# Reviewing a helical minibinder against microsporidian Nef1

The site on Nef1, a nucleotide excision repair endonuclease from Microsporidia, posed a problem of mixed chemistry. Aromatic and aliphatic side chains lay among charges of both signs and exposed backbone groups. A binder had to cover the greasy surface while offering partners to any polar groups it took away from water.

The target sequence was: MIKVSPVQKGNALLEYLSNASWHYDNAITPDYEVNNSVGILFLSLRFHVCKPEYIQKRVRAMRPYKVRILLVHVDIPNYGQIVRELFDSVPLTMVLGFSIEECSRYVRGFEIAGGRSVDAIRRGQNDSEGFLQRIPKINKTDVQQIAGECRTLLEFISKTPAEMEDIPGIGKLKAEEISRFLDMRFE

The starting design, a minibinder of 68 residues in four helices, was: MSPEERLVSHAANGHLLAEEVAKMSPEEQDVAYRRLRNALRVLAEVYPELRVAFERNEEILEEARRRR

Structure prediction before any mutation:
Amino acid sequence: MIKVSPVQKGNALLEYLSNASWHYDNAITPDYEVNNSVGILFLSLRFHVCKPEYIQKRVRAMRPYKVRILLVHVDIPNYGQIVRELFDSVPLTMVLGFSIEECSRYVRGFEIAGGRSVDAIRRGQNDSEGFLQRIPKINKTDVQQIAGECRTLLEFISKTPAEMEDIPGIGKLKAEEISRFLDMRFE
Amino acid sequence: MSPEERLVSHAANGHLLAEEVAKMSPEEQDVAYRRLRNALRVLAEVYPELRVAFERNEEILEEARRRR
């Protein structure tokens, strides 16, 4: 189920949602709400250049969601620095679409993924436990230390075992568990 | 945004990841591509709402790896 803010009237993205069940809802705070759990703010980079304060105002007005997304339509050239600045300053999960059609595929994809059957055997922790808690012997305090020391996923995965030992509370054994986890082979 | 959510946000942006990996030495790139692929697959299980983004990012990273 996709709810759309009336502010989105005229966005060509809606033309690509024709095969999805959606309706306008003037009570939602984001641009799109998916399955009551995903809030999406849509941002054209062309618009952002003209109105740089807009997105921060929208973030502050948005209600809490389990997942909060900044869906960026990359519709200008030389976008790299602007995308980096948005990543650093906007506290949402950022996803880039290089066409309106790609942006619509993300919105549909978030609905489809959220609708996965619960009959599938759950293989992990409940929704309150995150990615880092999948690492053996890593407790909640360790998660806070790792995530506090690493601003990005790439910064985390690039650490050597010695660099991991510089993280407070992470000794040799935990550093080895982290390295083993990162290097594990998927089928 | 919690610190872990920031790691997830970085993972959801495959073009940013690919640009950053491209700045590494070739040996470091090989490690990064393998670990990112592994991490994206775990992330897709932990955050099924974002699976479409993580799967797209795996494709983006594989394309970048082939171009080097």

All structures and effects on binding came from computed models of the complex, and none was measured. Each mutation was made in the incumbent, the best design up to that point, and judged against it.

## 1. R35A

The R35A design ranked far lower than the starting design. Arg35, in the binder's third helix, had formed a salt bridge with the target's Asp183, hydrogen-bonded to the backbone of Ile157 and rested against Ile157 and Leu182. With alanine there, the binder could not be placed reliably on the target. A methyl group offers neither reach nor polar bonding, so the mutation probably removed an anchor.

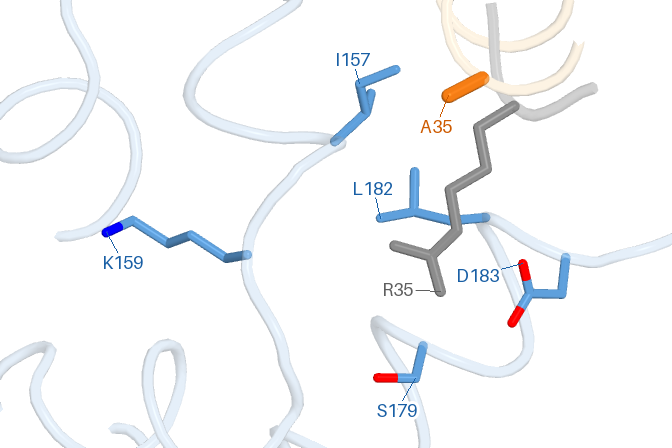
R35A near target residues Ile157, Leu182 and Asp183, with the old side chain gray, the new one orange and the target's residues blue. Dashes in these pictures mark polar contacts in a single prediction; the description keeps to bonds found in a majority of the models.

## 2. V31R

V31R left predicted affinity about the same. Val31, also in the third helix, had no consistent partner on the target. Arginine reached the backbone of target Ser158 with a hydrogen bond, and binder Leu36 gained contact with target Leu154. A bond at the rim may barely repay the cost of ordering a flexible side chain. The starting design remained the incumbent.

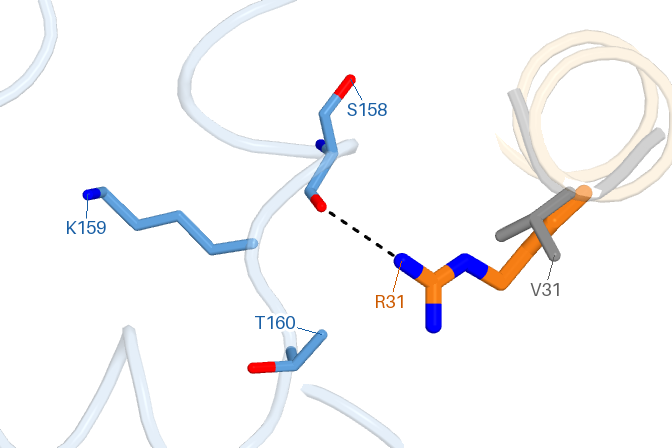
V31R with target residues Ser158, Lys159 and Thr160.

## 3. L7V

L7V was predicted to diminish binding sharply. Leu7, in the binder's first helix, had lain against the target's Cys150 and Thr152, whereas the valine design had no dependable binding mode. Valine is still hydrophobic, but it is shorter and its branching suits a helix less well. Either difference could have unsettled this part of the interface.

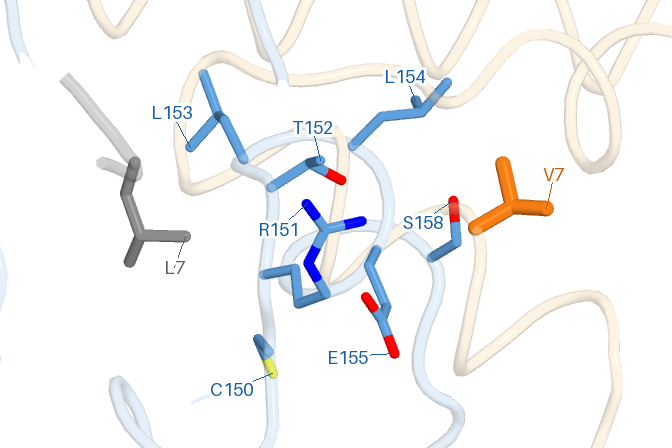
L7V beside the target stretch from Cys150 to Glu155.

## 4. E20F

The design carrying E20F came out behind in the prediction. Glu20, in the binder's second helix, had paired with the target's Arg84 while touching Leu154. Phenylalanine kept the nonpolar contact but gave up the salt bridge. Farther away, binder Glu49 and Leu50 lost their respective contacts with target Val38 and Ile69. An aromatic ring was apparently a poor exchange for a carboxylate facing an arginine.

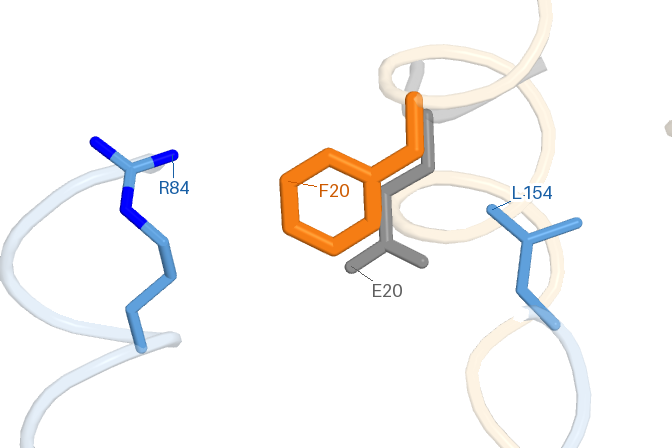
E20F with target residues Arg84 and Leu154.

## 5. L43Y

L43Y was predicted to be harmless, though it brought no gain and was not kept. Leu43, in the third helix, had touched the target's Phe131, and tyrosine extended that contact to Leu153. Meanwhile, binder Glu4 lost its contact with target Gly130 and its hydrogen bonds to the backbone of Phe131 and Leu132. The added packing and the lost polar contacts may have cancelled out.

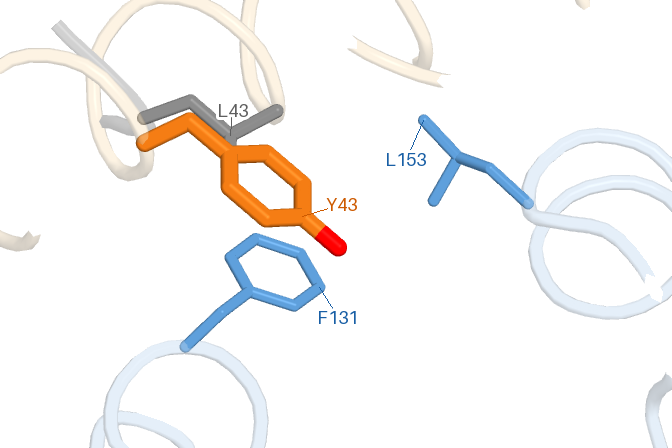
L43Y with target residues Phe131 and Leu153.

## 6. P48V

Predicted affinity was far lower with P48V. Pro48, at the start of the binder's fourth helix, had only grazed the target's Ala113, yet the valine design yielded no trustworthy complex. So slight a contact did not explain the loss. Proline restricts the backbone and often begins a helix, so it may have set the angle between the third and fourth helices.

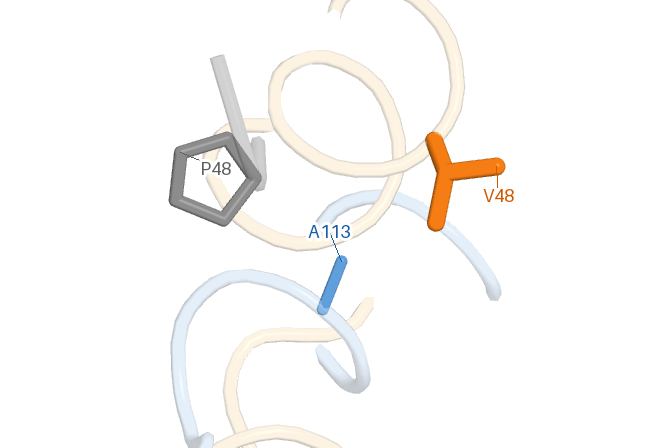
P48V beside target residue Ala113.

## 7. R35F

R35F ranked far below the incumbent. Phenylalanine still lay against the target's Ile157 and Leu182 and touched Asp183, but it could form neither arginine's salt bridge nor its hydrogen bond to the Ile157 backbone. Binder Glu49 and Leu50 also lost contact with target Val38 and Ile69, respectively. Taken with R35A, this suggested that bulk was insufficient at position 35 and that the charged, hydrogen-bonding tip mattered.

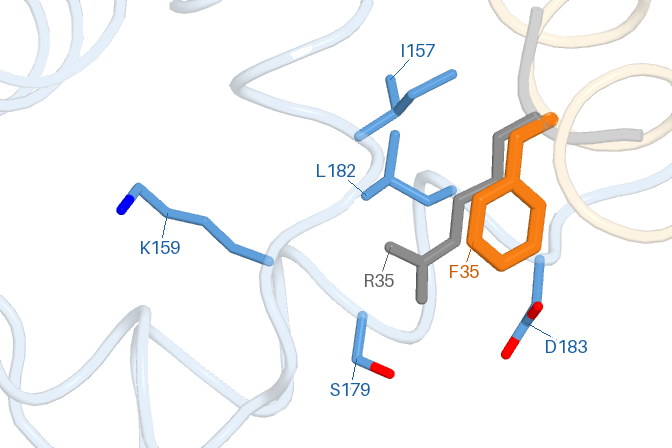
R35F with target residues Ile157, Lys159, Leu182 and Asp183.

## 8. H15R

H15R was predicted to boost binding, and this design became the incumbent. His15, in the binder's second helix, had rested on the target's Leu96 and Phe98. Arginine gave up Leu96, stayed against Phe98 and reached target Glu102 to form a salt bridge. Binder Arg6 also gained a hydrogen bond to the backbone of target Phe87. An aromatic ring near an acid plausibly suited arginine, which can lie along the one while pairing with the other.

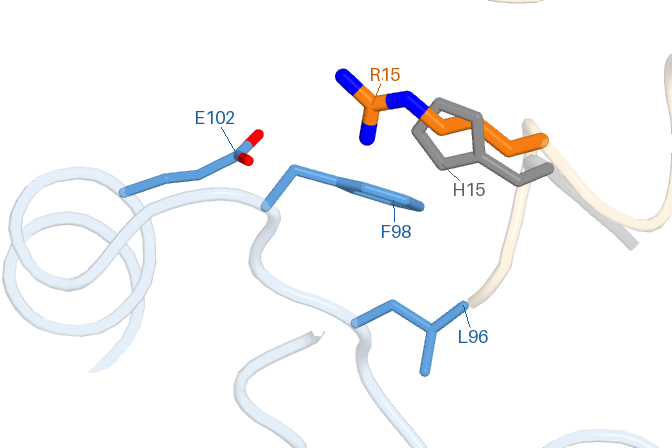
H15R with target residues Leu96, Phe98 and Glu102.

## 9. V31R

Made again, now alongside Arg15, V31R ranked level with the incumbent. Where valine had made no lasting contact, arginine this time only brushed the target's Ser158. Binder Arg37 also came close to target Arg185, a potentially repulsive pairing. Arginine at position 31 had thus shown no advantage in either background, and valine stayed.

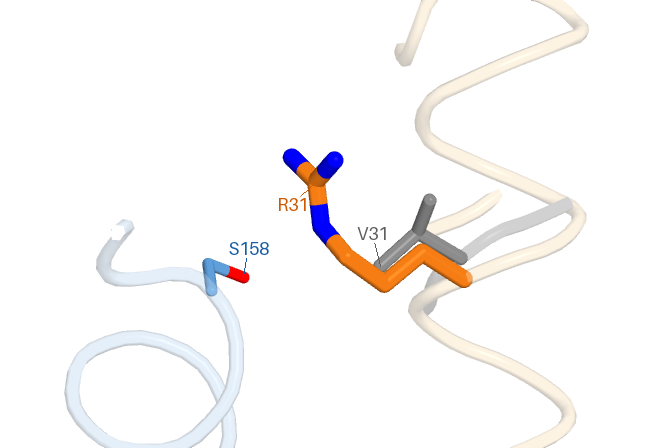
V31R beside target residue Ser158.

## 10. H10S

The H10S design came out ahead in the prediction. His10, in the first helix, had contacted the target's Phe87, Thr152 and Leu154 and hydrogen-bonded to the backbone of Leu153. Serine preserved all of this except the Leu154 contact.

The surroundings changed too. Binder Leu7 and Ala11 both gained contact with target Leu153, and binder Tyr47 formed a hydrogen bond to the backbone of target Phe131. In exchange, binder Glu4 lost its packing against target Gly130 and Phe131, and binder Val21 parted from target Leu154. The smaller side chain may have let the first helix settle closer to Leu153 without sacrificing the backbone bond. H10S was carried forward with H15R.

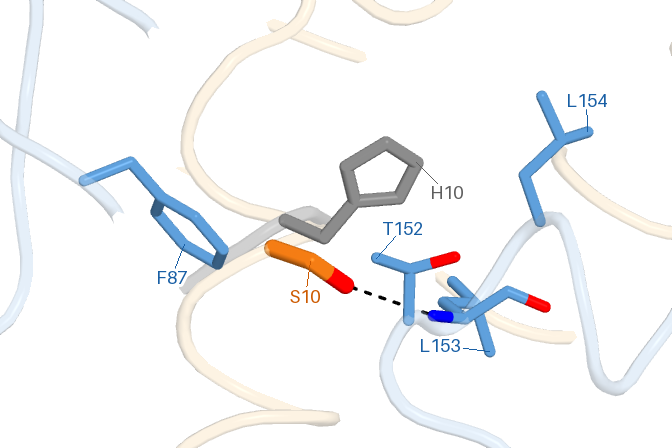
H10S with target residues Phe87, Thr152, Leu153 and Leu154.

## 11. R34K

R34K made no appreciable difference to predicted binding. Arg34, in the third helix, had formed a salt bridge with the target's Asp183, which lysine merely touched. A new salt bridge between binder Arg41 and target Glu187 may have compensated, and neighboring Arg35 remained available to pair with the aspartate. The incumbent kept Arg34.

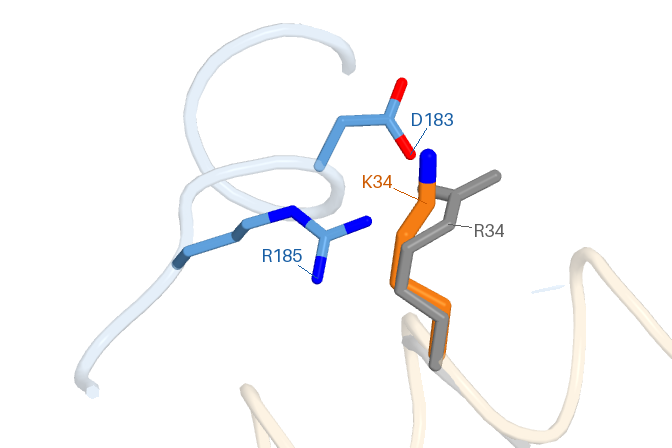
R34K with target residues Asp183 and Arg185.

## 12. L7K

L7K was predicted to be very harmful. In the incumbent, Leu7 had nestled against the target's Thr152 and Leu153, but with lysine the model found no convincing arrangement of the two chains. Lysine has ample length, so the likely difficulty was a charge in a sheltered, largely nonpolar spot. Together with L7V, this suggested that the position needed both leucine's shape and its hydrophobicity.

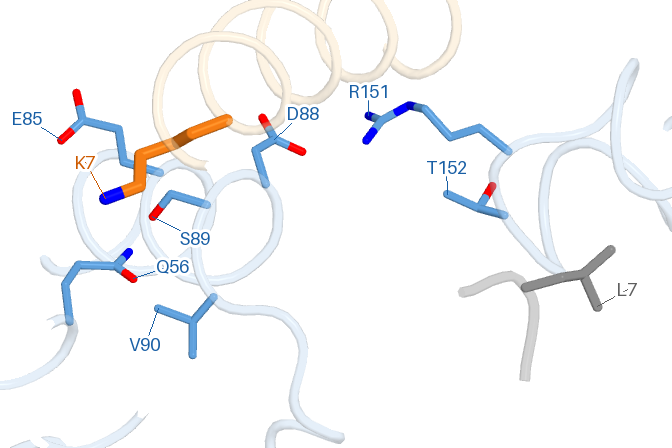
L7K with target residues including Glu85, Asp88, Arg151 and Thr152.

## 13. L50S

With L50S, the ranking hardly moved. Leu50, in the fourth helix, had contacted the target's Val67, Ile69 and Thr93, while serine only skimmed Val67 and Phe110. Binder Arg51 gained contact with target Ala113, and binder Val52 lost contact with target Tyr106. The leucine's packing therefore seemed to contribute little, or to be easily offset. The mutation was not adopted.

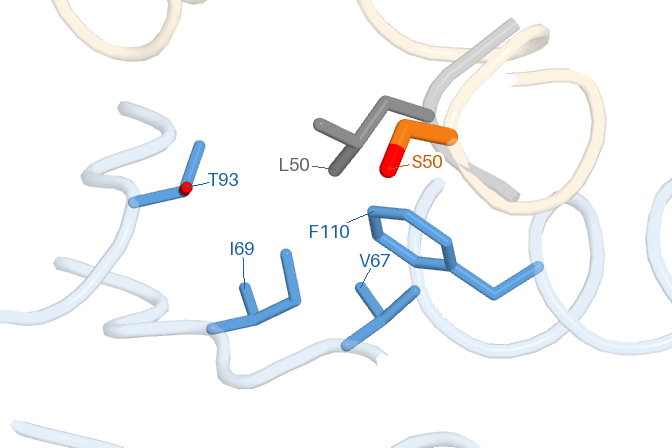
L50S with target residues Val67, Ile69, Thr93 and Phe110.

## 14. N57Q

Predicted affinity was higher with N57Q, which joined H15R and H10S in the incumbent. Asn57, in the fourth helix, had scarcely reached the target's Tyr106. Glutamine carries the same amide on a chain one methylene longer, and it formed a hydrogen bond to that tyrosine. Elsewhere, binder Leu17 gained contact with target Leu154, while binder Leu50 and Val52 drew away from target Thr93 and Tyr106, respectively. The extra reach was the simplest explanation for the gain.

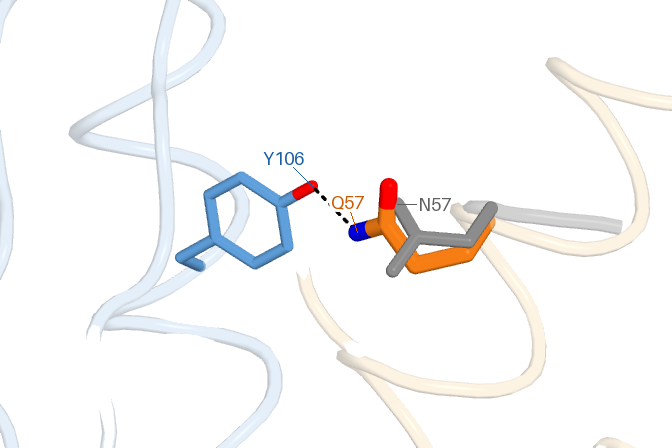
N57Q beside target residue Tyr106.

## 15. E45V

The E45V design came out even with the incumbent in the prediction. Glu45, in the third helix, had formed a salt bridge with the target's Arg134, whereas valine made only glancing contact with target Ile121. Binder Val42 also lost contact with Arg134. The ion pair may have been exposed enough that water competed for both charges, leaving it little net value. Glu45 was retained.

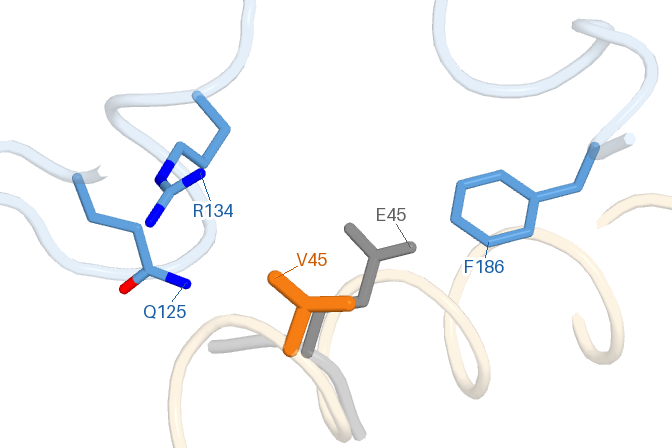
E45V with target residues Gln125, Arg134 and Phe186.

## 16. E4Q

E4Q was predicted to be neutral for binding and was not carried forward. Glu4, in the first helix, had hydrogen-bonded to the backbone of the target's Phe131 and Leu132 and touched Leu132 and Val143. Glutamine kept the backbone bonds and the Leu132 contact, and traded Val143 for Gly130. An amide can accept hydrogen bonds much as a carboxylate does, which probably made the charge dispensable.

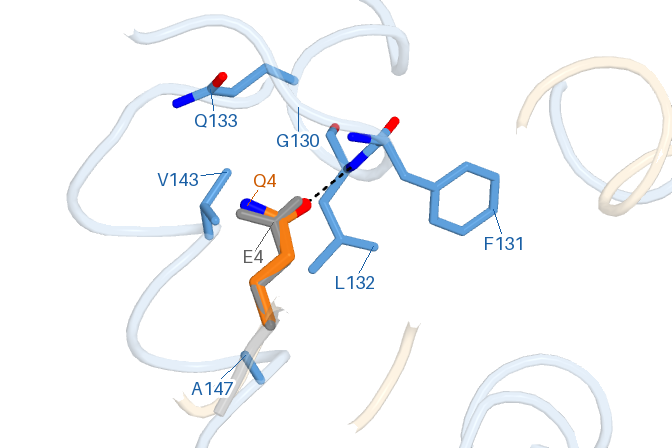
E4Q with target residues Gly130, Phe131, Leu132 and Val143.

## 17. R35E

R35E fell far behind in the prediction. In the incumbent, Arg35 had hydrogen-bonded to the backbone of the target's Ile157 and Lys159, lain against Ile157 and Leu182, and paired with Asp183. The glutamate design could not be positioned with any certainty. A carboxylate cannot donate hydrogen bonds to backbone carbonyls and would be expected to repel Asp183. Like alanine and phenylalanine, it lacked the positively charged donor that this patch appeared to need.

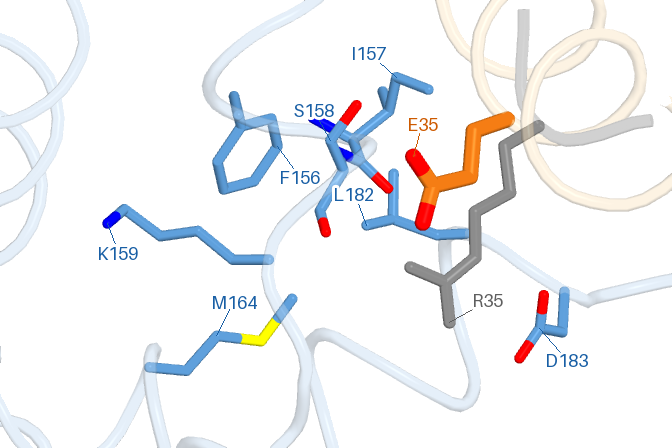
R35E with target residues Ile157, Lys159, Leu182 and Asp183.

## 18. V8E

The V8E design ranked much lower than the incumbent. Val8, in the first helix, had made only marginal contact with the target's Phe131, but glutamate left the binding mode unresolved. The direct contacts did not account for this. The charge may have disturbed the binder's own packing or been poorly tolerated near the aromatic ring.

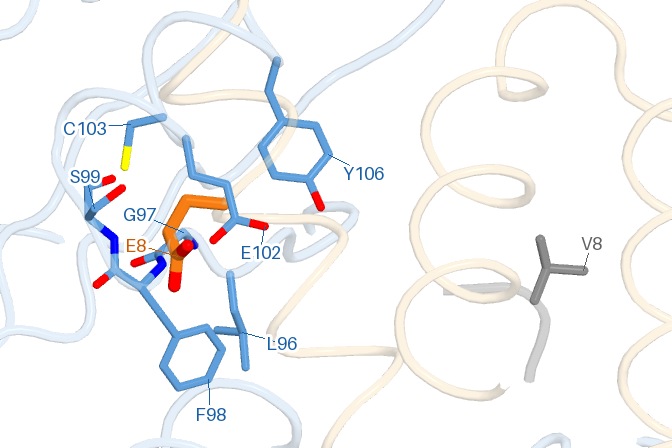
V8E with target residues including Leu96, Phe98, Glu102 and Tyr106.

## The resulting design and what Nef1 asked of a binder

The best overall was design 14, which carried H10S/H15R/N57Q. It ranked far higher than the starting design, and its interface was predicted with confidence.

Its sequence was: MSPEERLVSSAANGRLLAEEVAKMSPEEQDVAYRRLRNALRVLAEVYPELRVAFERQEEILEEARRRR

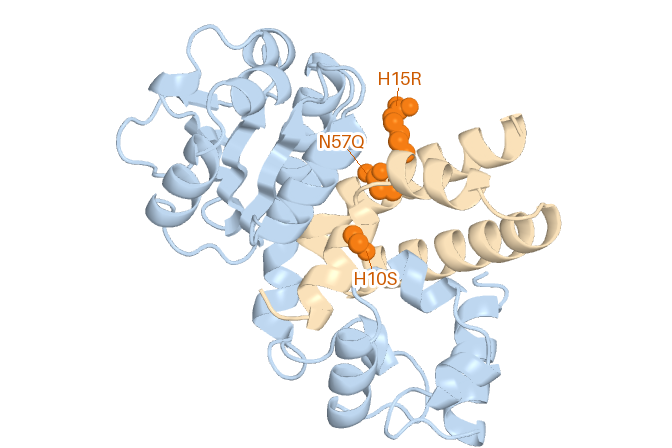
The whole final complex, with the target pale blue, the binder pale orange and the side chains changed by H10S/H15R/N57Q as orange spheres.

The predictions most clearly favored keeping two binder residues. Position 35 called for arginine, which joined a salt bridge to target Asp183 with hydrogen bonds to the backbone of Ile157 and Lys159. Small, aromatic and acidic replacements all ranked far lower. Position 7 called for leucine against the target surface around Thr152 and Leu153, where neither valine nor lysine served. Around these, binder Leu36, Ala39, Val42, Leu43 and Val46 covered the hydrophobic patch around target Phe131 and Leu153, although only Leu43 was varied.

The predicted gains came from polar side chains of suitable length: a small serine at position 10 beside the backbone of target Leu153, a glutamine at 57 to reach target Tyr106, and an arginine at 15 against target Phe98. The salt bridge from Arg15 to target Glu102 was absent from the final model, so its part in that gain remained uncertain. At position 20, facing target Arg84, glutamate was favored over phenylalanine.

The models tolerated the substitutions tried at binder positions 4, 31, 34, 43, 45 and 50, even when a salt bridge or hydrophobic contact disappeared. They disfavored removing the charged tip at 35, shortening or charging the side chain at 7, placing an acid at 8 and exchanging Pro48 for valine. Val8 and Pro48 hardly touched the target, yet the predictions favored preserving both, possibly because they held the binder in the shape that the site required.